A minibinder against a CheW-like protein from Alkalinema

The target is a CheW-like domain-containing protein from an unclassified Alkalinema. The site combines strands bearing leucine and tryptophan side chains with neighboring loops and the C-terminal tail.

Target sequence: MNRSSLLTASITRTPITLDVGYLRVTLPHQIQAVLPMSSVQEVIAHPIHHITAIPNMPVSVLGLMNRRSQLLWLVDLANLLGIGGLELNSQTQSIVILKHNSLLVGCAVSAVEGMVQLTPDEFQAVPNHVPSSLLPYLRGCVVREENLLLILNPNAILQSPVLQL

Starting binder, 65 residues: MKLVKKVEVDNLDEDDDVEELRESAERAARIILRWAILSGIKNLRVKIEIDDGKLTIRIYEEEEQ

Predicted structure:
């Protein structure tokens, strides 16, 4: 079963409340993206010095942190998506913790902008000019208030070959 | 045996479940080893210790004969 079949079924079977809240984030190069709140366990600011880099890991992997009895991998989401990495120049980092089954992954982002509600009739196919590195991680896109918002696929992020899930 | 890397996670909560932490540390260690092996480092061994509010993953390289 693909992601679009599941999304369509959810829209059909659940009322206006599955006009689902999405978490809006900013990535480098002023790229705007959204993540479905159903896959967001938590949003935190985490001290950078509590992230331990591990040798021989891809550049997208920032390291490990402990959260609620779980060791979480922290990834630079923009590096994972192939659009260039974050500038890690503050004491804390905005991290979105994604959940799939029992697996948690922390995704570092430039900023967390808040929640938006998106309706299914706003969803569009990803434009052809979007870099090919992004395509495996996108469900689609939406234009909101003259901004292109990339709809990220949390399961693709969690199952990235970088993390060998 | 030669210590190659020590990973220390020192923000453990007193209420953290030690068994859950160990299980997640074992999962993390498998990923670390996979990438180390792919990078050409061989004969690696991992030890995981949880003590005094700290979780430590030690990765050792065994000397080849």
């Amino acid at each position: 079963m693909n992601r679009s079949s599941l999304l369509t079924a959810s829209i059909t079977r659940t009322p206006i409340t599955l006009d689902v809240g999405y978490l809006r984030v900013t990535l480098p190069h002023q790229i705007q993206a959204v993540l479905p709140m159903s896959s967001v366990q938590e949003v935190i600011a985490h001290p950078i010095h509590h992230i331990t880099a591990i040798p021989n890991m891809p550049v997208s992997v920032l390291g490990l942190m402990n959260r609620r009895s779980q060791l979480l991998w922290l990834v630079d989401l923009a590096n994972l998506l192939g659009i260039g990495g974050l500038e890690l120049n503050s004491q804390t980092q905005s991290i979105v913790i994604l959940k799939h089954n029992s697996l948690l992954v922390g995704c570092a982002v430039s900023a967390v902008e808040g929640m938006v509600q998106l309706t299914p009739d706003e969803f569009q196919a990803v434009p052809n000019h979007v870099p090919s590195s992004l395509l495996p991680y996108l469900r689609g896109c939406v234009v909101r208030e003259e901004n292109l918002l990339l709809i990220l696929n949390p399961n693709a992020i969690l199952q990235s070959p970088v993390l060998q899930l | 045996m030669k210590l190659v890397k020590k990973v220390e996670v020192d923000n453990l909560d007193e209420d953290d479940d030690v068994e859950e932490l160990r299980e997640s540390a074992e999962r993390a260690a498998r990923i670390i080893l996979r990438w180390a092996i792919l990078s050409g480092i061989k004969n690696l061994r991992v030890k995981i210790e949880i003590d005094d509010g700290k979780l430590t993953i030690r990765i050792y390289e065994e000397e080849e004969q």

Nothing here has been measured: all structures and all effects on binding are computed predictions.

At the start, the binder's first helix lays A28, I31 and I32 against target W73, and W35 against target M57, P58 and V162. Its first strand runs past target T52, I54 and L71. Each trial alters the running best, initially this design, and substitutions are carried forward only where stated.

Trial 1 is A25I+A28M+I57L. In the binder's helix, A28 rests on target L64 and W73, while binder A25 and third-strand I57 graze target L71. Predicted binding after these substitutions is reduced. I25 now packs against target L71 and M28 adds target L71 and L72, but binder E20 and L21 lose their packing against target S69. The added bulk may shift the helix, though no single substitution can be blamed.

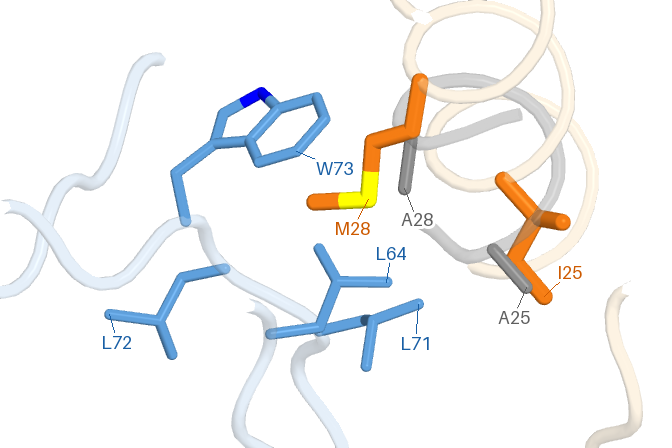
A28M and A25I beside target L64, L71, L72 and W73, with old side chains gray, new ones orange and target residues blue. These views use one predicted model apiece and draw its polar contacts as dashes; the discussion ignores those that don't recur across predictions.

Trial 2 is E20D+R34K, at helix positions that touch target S69 and Q164, respectively. When introduced into this binder, the pair has little predicted effect on binding. D20 keeps its contact, while K34 hydrogen-bonds to the backbone of target P161 and Q164 and reaches L165. Both substitutions preserve charge, which may explain their tolerance.

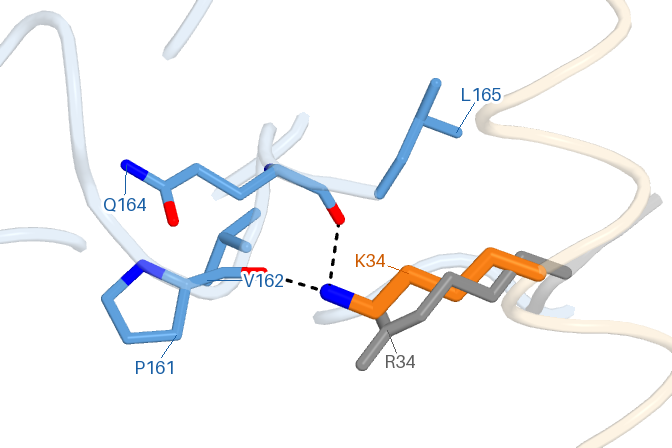
R34K with target P161, V162, Q164 and L165.

Trial 3 is S24T. This helix serine lies against target Q70 and L71 and hydrogen-bonds to the L71 backbone. The variant is predicted to bind better and becomes the running best. T24 retains only the packing against target L71, while binder R27 gains a hydrogen bond to the backbone of target L163. Threonine's extra methyl group plausibly suits the leucine surface well enough to outweigh the lost bond.

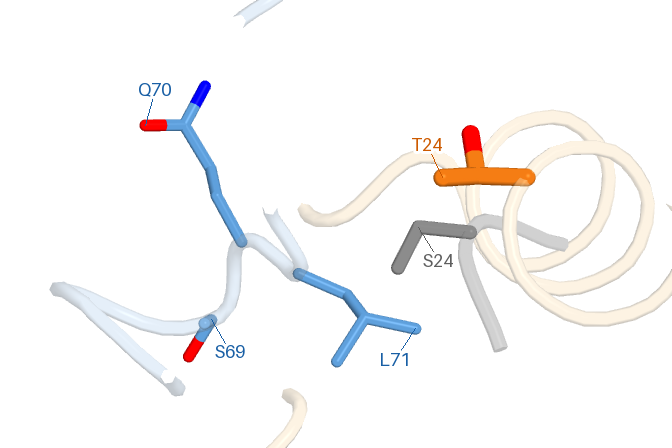
S24T with target S69, Q70 and L71.

Trial 4 is D16L+L21Y+A36K. The old residues only brush the target: loop D16 at S69, helix L21 at S69 and L71, and helix A36 at N56. Computed binding is greatly reduced, and the binder cannot be placed reliably. Removing a loop charge or crowding the helix could be responsible, but there are no dependable contacts to judge by.

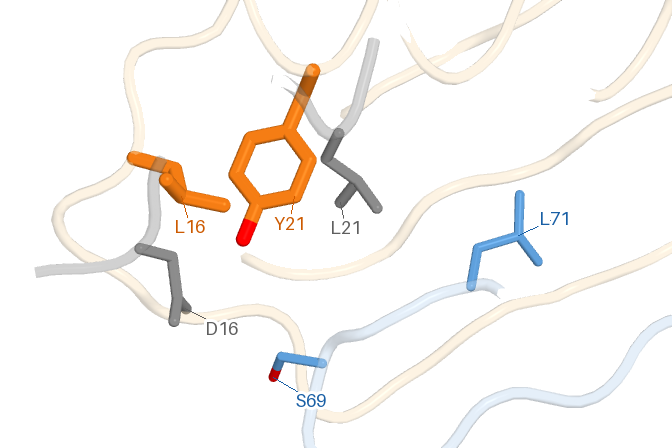
L21Y and D16L laid onto the earlier design's pose, near target S69 and L71.

Trial 5 is L12E, in the loop after the binder's first strand, where leucine just reaches target S69. This substitution is predicted to impair binding severely. E12 makes no lasting target contact, and binder E61 loses a hydrogen bond to target N56. So faint an original contact hardly explains the loss; leucine may instead support the binder's own fold in a way that charged glutamate cannot.

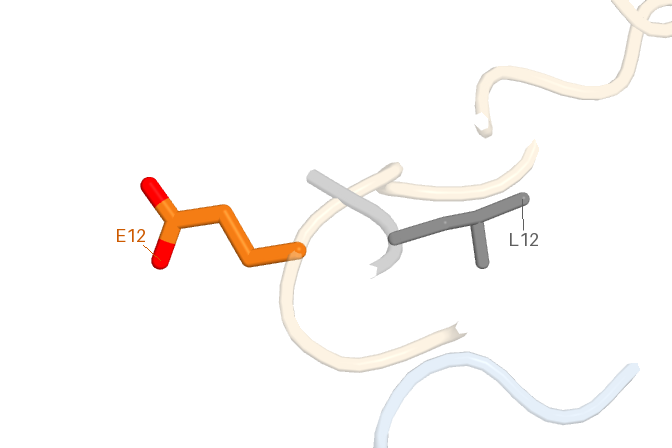
L12E, with the old binder laid onto the new pose.

Trial 6 is L12I+A36I+I41L. Binder L12 grazes target S69, while helix A36 skims target N56 and loop I41 packs against it. The variant is expected to bind worse. I12 meets target N66, but neither I36 nor L41 holds a target contact, and the first strand's contacts rearrange. All three positions stay nonpolar, so shape probably matters at one or more of them.

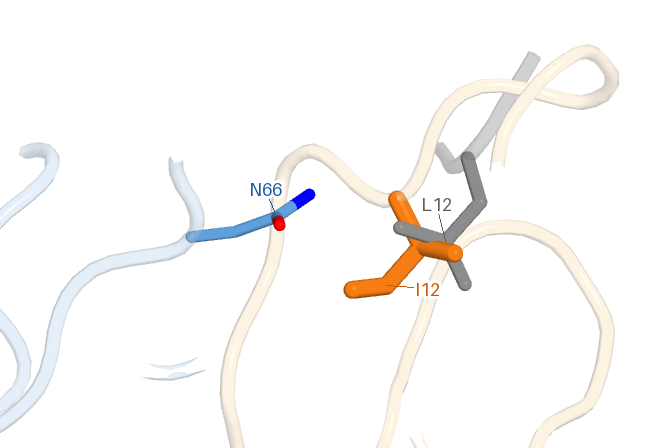
L12I near target N66, with the old binder laid onto the new pose.

Trial 7 is E20D+I31L+W35Y, all in the helix. E20 now has no stable partner, I31 touches target W73, L163 and L165, and W35 covers target M57, P58 and V162. Predicted binding is improved, and all three substitutions enter the running best. D20 remains free, whereas L31 keeps the old partners and adds target M57. Y35 still lies on target M57 and P58 and, like tryptophan, hydrogen-bonds to the V162 backbone. A better fit of these two neighbors in the nonpolar patch is the likely reason, although neither is tested alone.

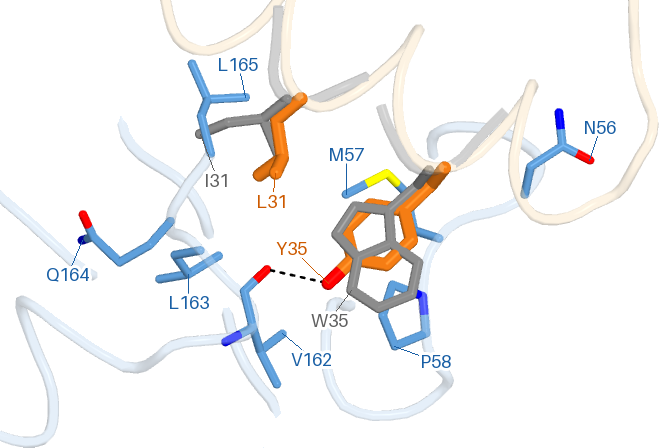
I31L and W35Y with target M57, P58, V162, L163 and L165.

Trial 8 is E8Q+A25G+A36L. The backbone of first-strand E8 hydrogen-bonds to target N66, and the two helix alanines lightly touch target L71 and N56. Together these substitutions sharply impair modelled binding, leaving no trustworthy arrangement of the complex. Glycine may destabilize the helix, but its effect cannot be separated from the others.

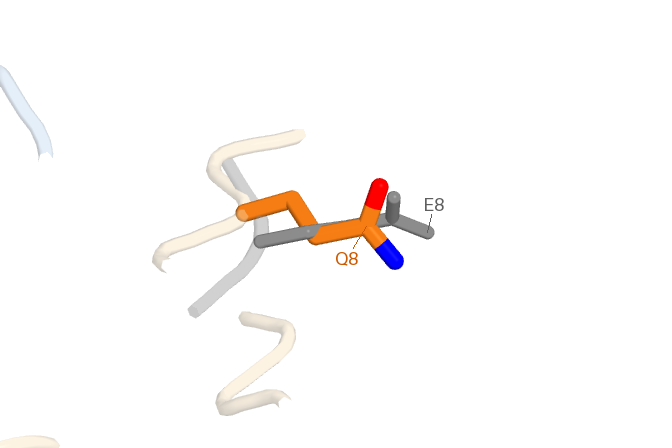
E8Q, with the variant laid onto the earlier design's pose.

Trial 9 is K5Q+R34K. First-strand K5 rests on target T52, and binder R34 hydrogen-bonds to the backbone of target Q164. The variant is predicted to bind worse. Q5 moves to target P55, while K34 bonds to the backbone of target P161 and Q164 and touches L165. Binder V7 changes partners and E8 loses its bond to target N66, suggesting a less favorable seating of the strand.

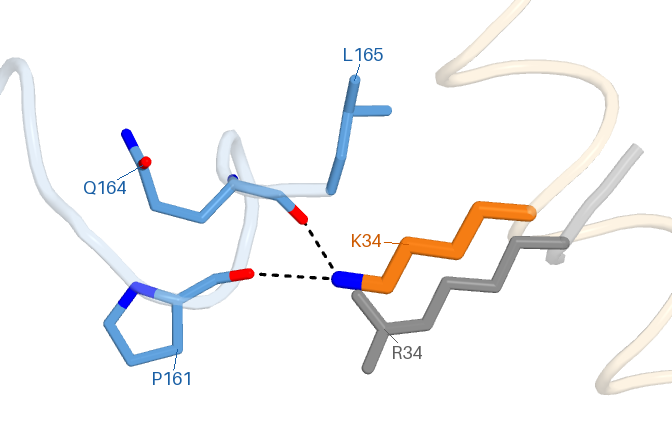
R34K with target P161, Q164 and L165.

Trial 10 is L21G+S39A, toward opposite ends of the helix, where L21 packs against target L71 and S39 against target N56. Computed binding falls steeply. A39 preserves its contact, but G21 has no steady partner. Losing a nonpolar side chain while making the helix more flexible is the likelier cause, though the pair does not isolate it.

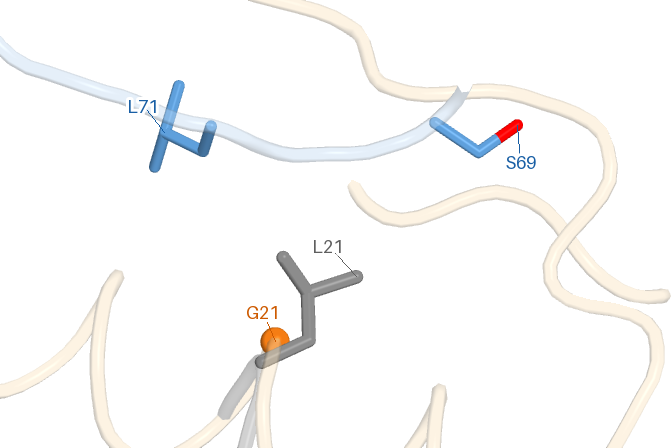
L21G with target S69 and L71.

Trial 11 is R34K+I57M. Binder R34 bonds to the backbone of target Q164, and binder I57 sits at the fringe of target L64 and L71. When introduced, the pair improves predicted binding and joins the running best. K34 keeps the bond and adds packing against target L165, the new methionine stays peripheral, and binder K5 gains a hydrogen bond to the backbone of target A53. Since R34K brings no gain in its earlier pairings, methionine may contribute by adjusting how the binder's sheet packs.

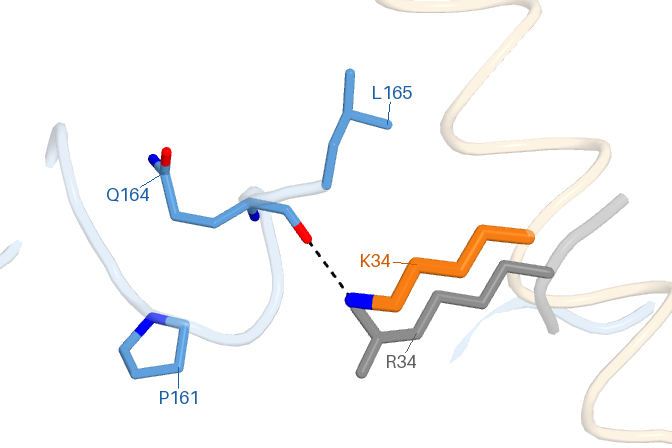
R34K beside target P161, Q164 and L165.

Trial 12 is N11H, at a binder loop position that skims target S69. The variant is expected to bind worse. H11 makes the same faint contact, so the interface offers no explanation. Asparagine may better suit the loop's backbone shape.

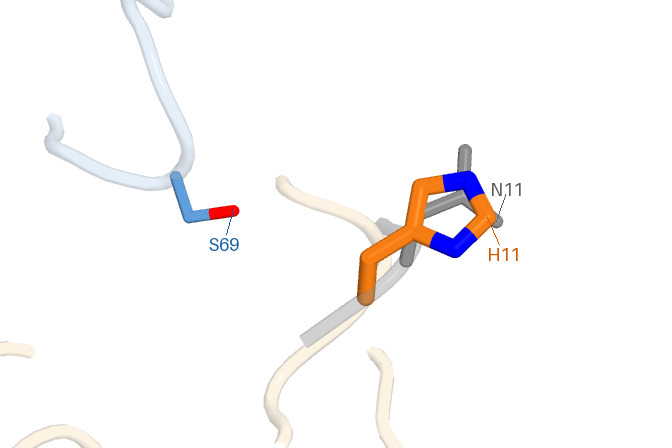
N11H near target S69.

Trial 13 is E8Q+N11H+A25G. Binder E8 makes its backbone bond to target N66, while N11 and A25 brush target S69 and L71. Predicted binding is greatly reduced. H11 and G25 keep their light contacts, but Q8 loses the bond and binder L21 leaves target Q70. N11H is already unfavorable alone; the further loss suggests a cost from E8Q, A25G or both, consistent with trial 8.

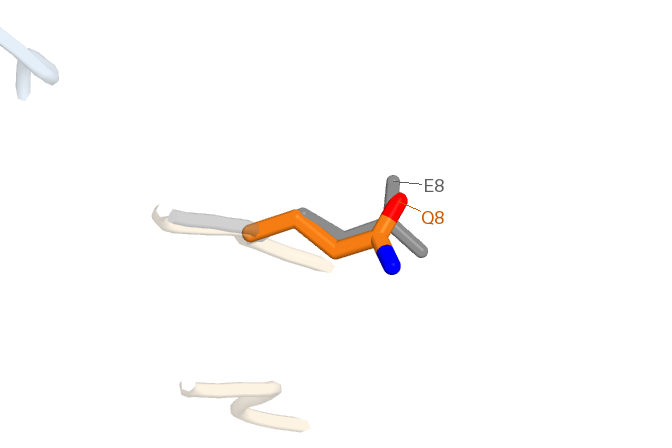
E8Q in the binder's first strand.

Trial 14 is K5Q alone. The lysine packs against target T52 and bonds to the A53 backbone. In this binder, the substitution has essentially no effect on computed binding. Q5 reproduces both interactions, so a positive charge appears dispensable here. This variant differs from that of trial 9 only by I57M and fares better, which supports a contribution from the methionine.

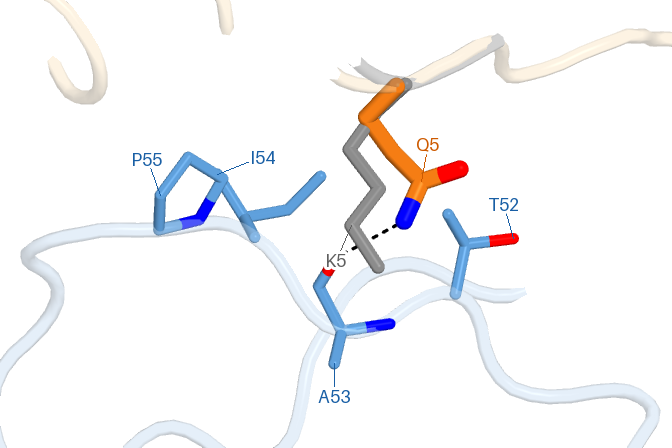
K5Q with target T52, A53, I54 and P55.

Trial 15 is A28Y, replacing the helix alanine that rests on target L64 and W73. The variant is predicted to bind about as well. Y28 keeps those partners, adds target L71 and L72, and bonds to the L71 backbone, but binder T24 loses its packing there. The ring seems to trade one interaction for others without net benefit.

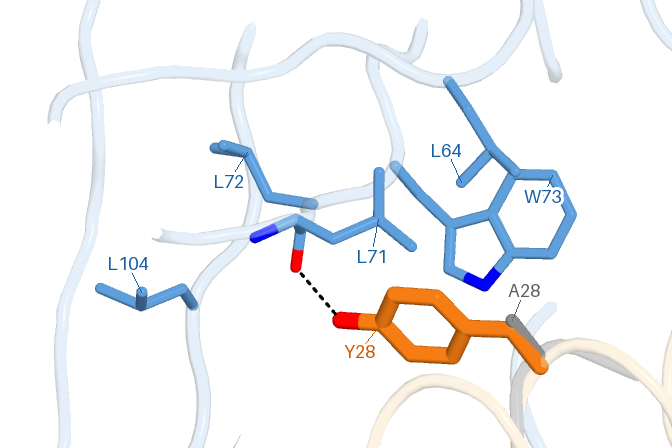
A28Y with target L64, L71, L72 and W73.

Trial 16 is E8L+L31Y+Y35S. Binder E8 bonds to target N66, L31 nestles among target M57, W73, L163 and L165, and Y35 engages target M57, P58 and V162. Modelled binding is drastically reduced, and no reliable pose emerges. A larger, more polar residue at 31 and the loss of the ring at 35 plausibly spoil the nonpolar fit, though E8L may also contribute.

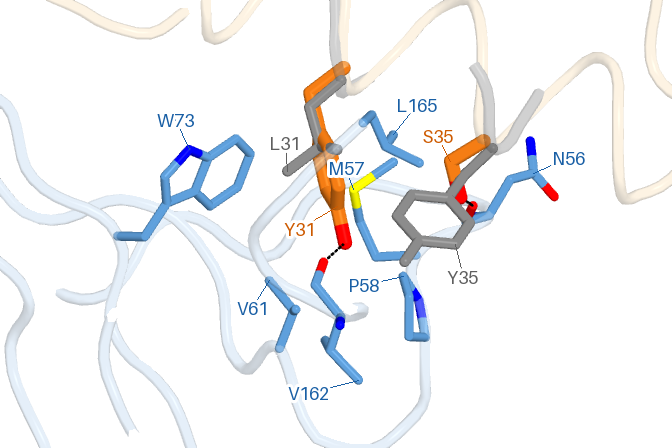
L31Y and Y35S with target M57, P58, W73, V162 and L165.

Trial 17 is N11H+I59V. Binder N11 grazes target S69, and third-strand I59 packs against target I54. The pair is predicted to impair binding severely. H11 has no lasting contact, V59 only skims target P55, and binder K5 shifts toward target I54, losing its bond to A53. The loss exceeds that of N11H alone, suggesting that valine is too short to replace isoleucine here.

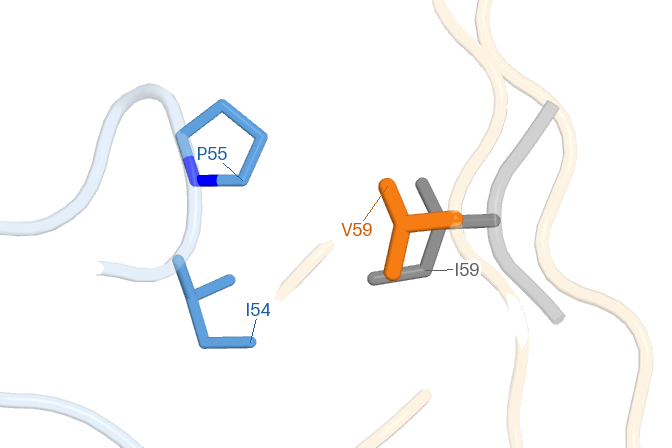
I59V with target I54 and P55.

Trial 18 is E23L, at a helix position with no stable target contact. The variant is expected to bind about as well. L23 also finds no partner, although binder R27 gains a hydrogen bond to target Q164. The position probably lies outside the working interface.

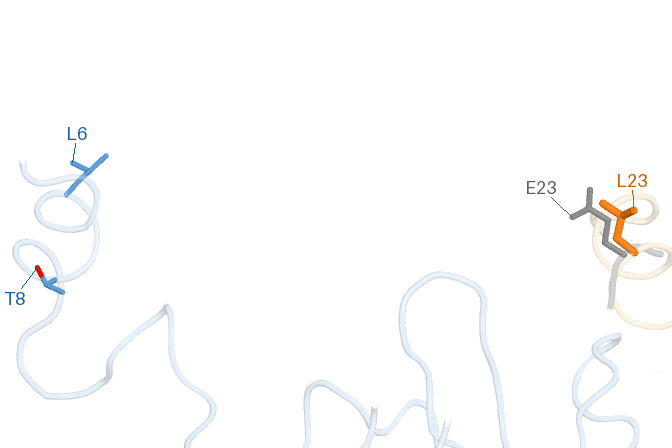
E23L with target L6 and T8.

The best design overall comes from trial 11 and carries E20D+S24T+I31L+R34K+W35Y+I57M. It is predicted to bind far better than the start, with a confidently modelled interface.

Final sequence: MKLVKKVEVDNLDEDDDVEDLRETAERAARLILKYAILSGIKNLRVKIEIDDGKLTMRIYEEEEQ

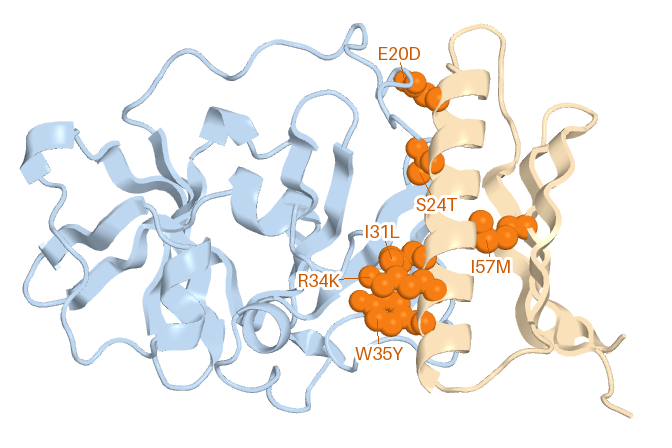
The final complex, with the target pale blue, the binder pale orange and side chains that differ from the start as orange spheres.

The predictions favor a helix that presents a nonpolar face to target W73 and its surroundings. Binder L31 and I32 cover that tryptophan, and an aromatic hydrogen-bond donor, Y35, spans target M57 and P58 while reaching the V162 backbone. Threonine at binder position 24, against target L71, is the one gain shown by a single substitution. Alanine suffices at 28, where tyrosine adds contacts without predicted benefit. At 34, a long hydrogen-bond donor such as lysine suits the backbone of the target's tail.

Beside the helix, the favored design sets K5 and V7 on target T52, the E8 backbone on target N66, V9 on target L71, and I59 on target I54, with methionine at binder position 57. In that setting glutamine can serve at 5, and leucine is tolerated at 23. The predictions disfavor L12E and N11H, even though these loop positions scarcely meet the target. On the less certain evidence of combined substitutions, they also disfavor glycine at helix positions 21 and 25, a shorter side chain at 59, and tyrosine at 31 paired with serine at 35.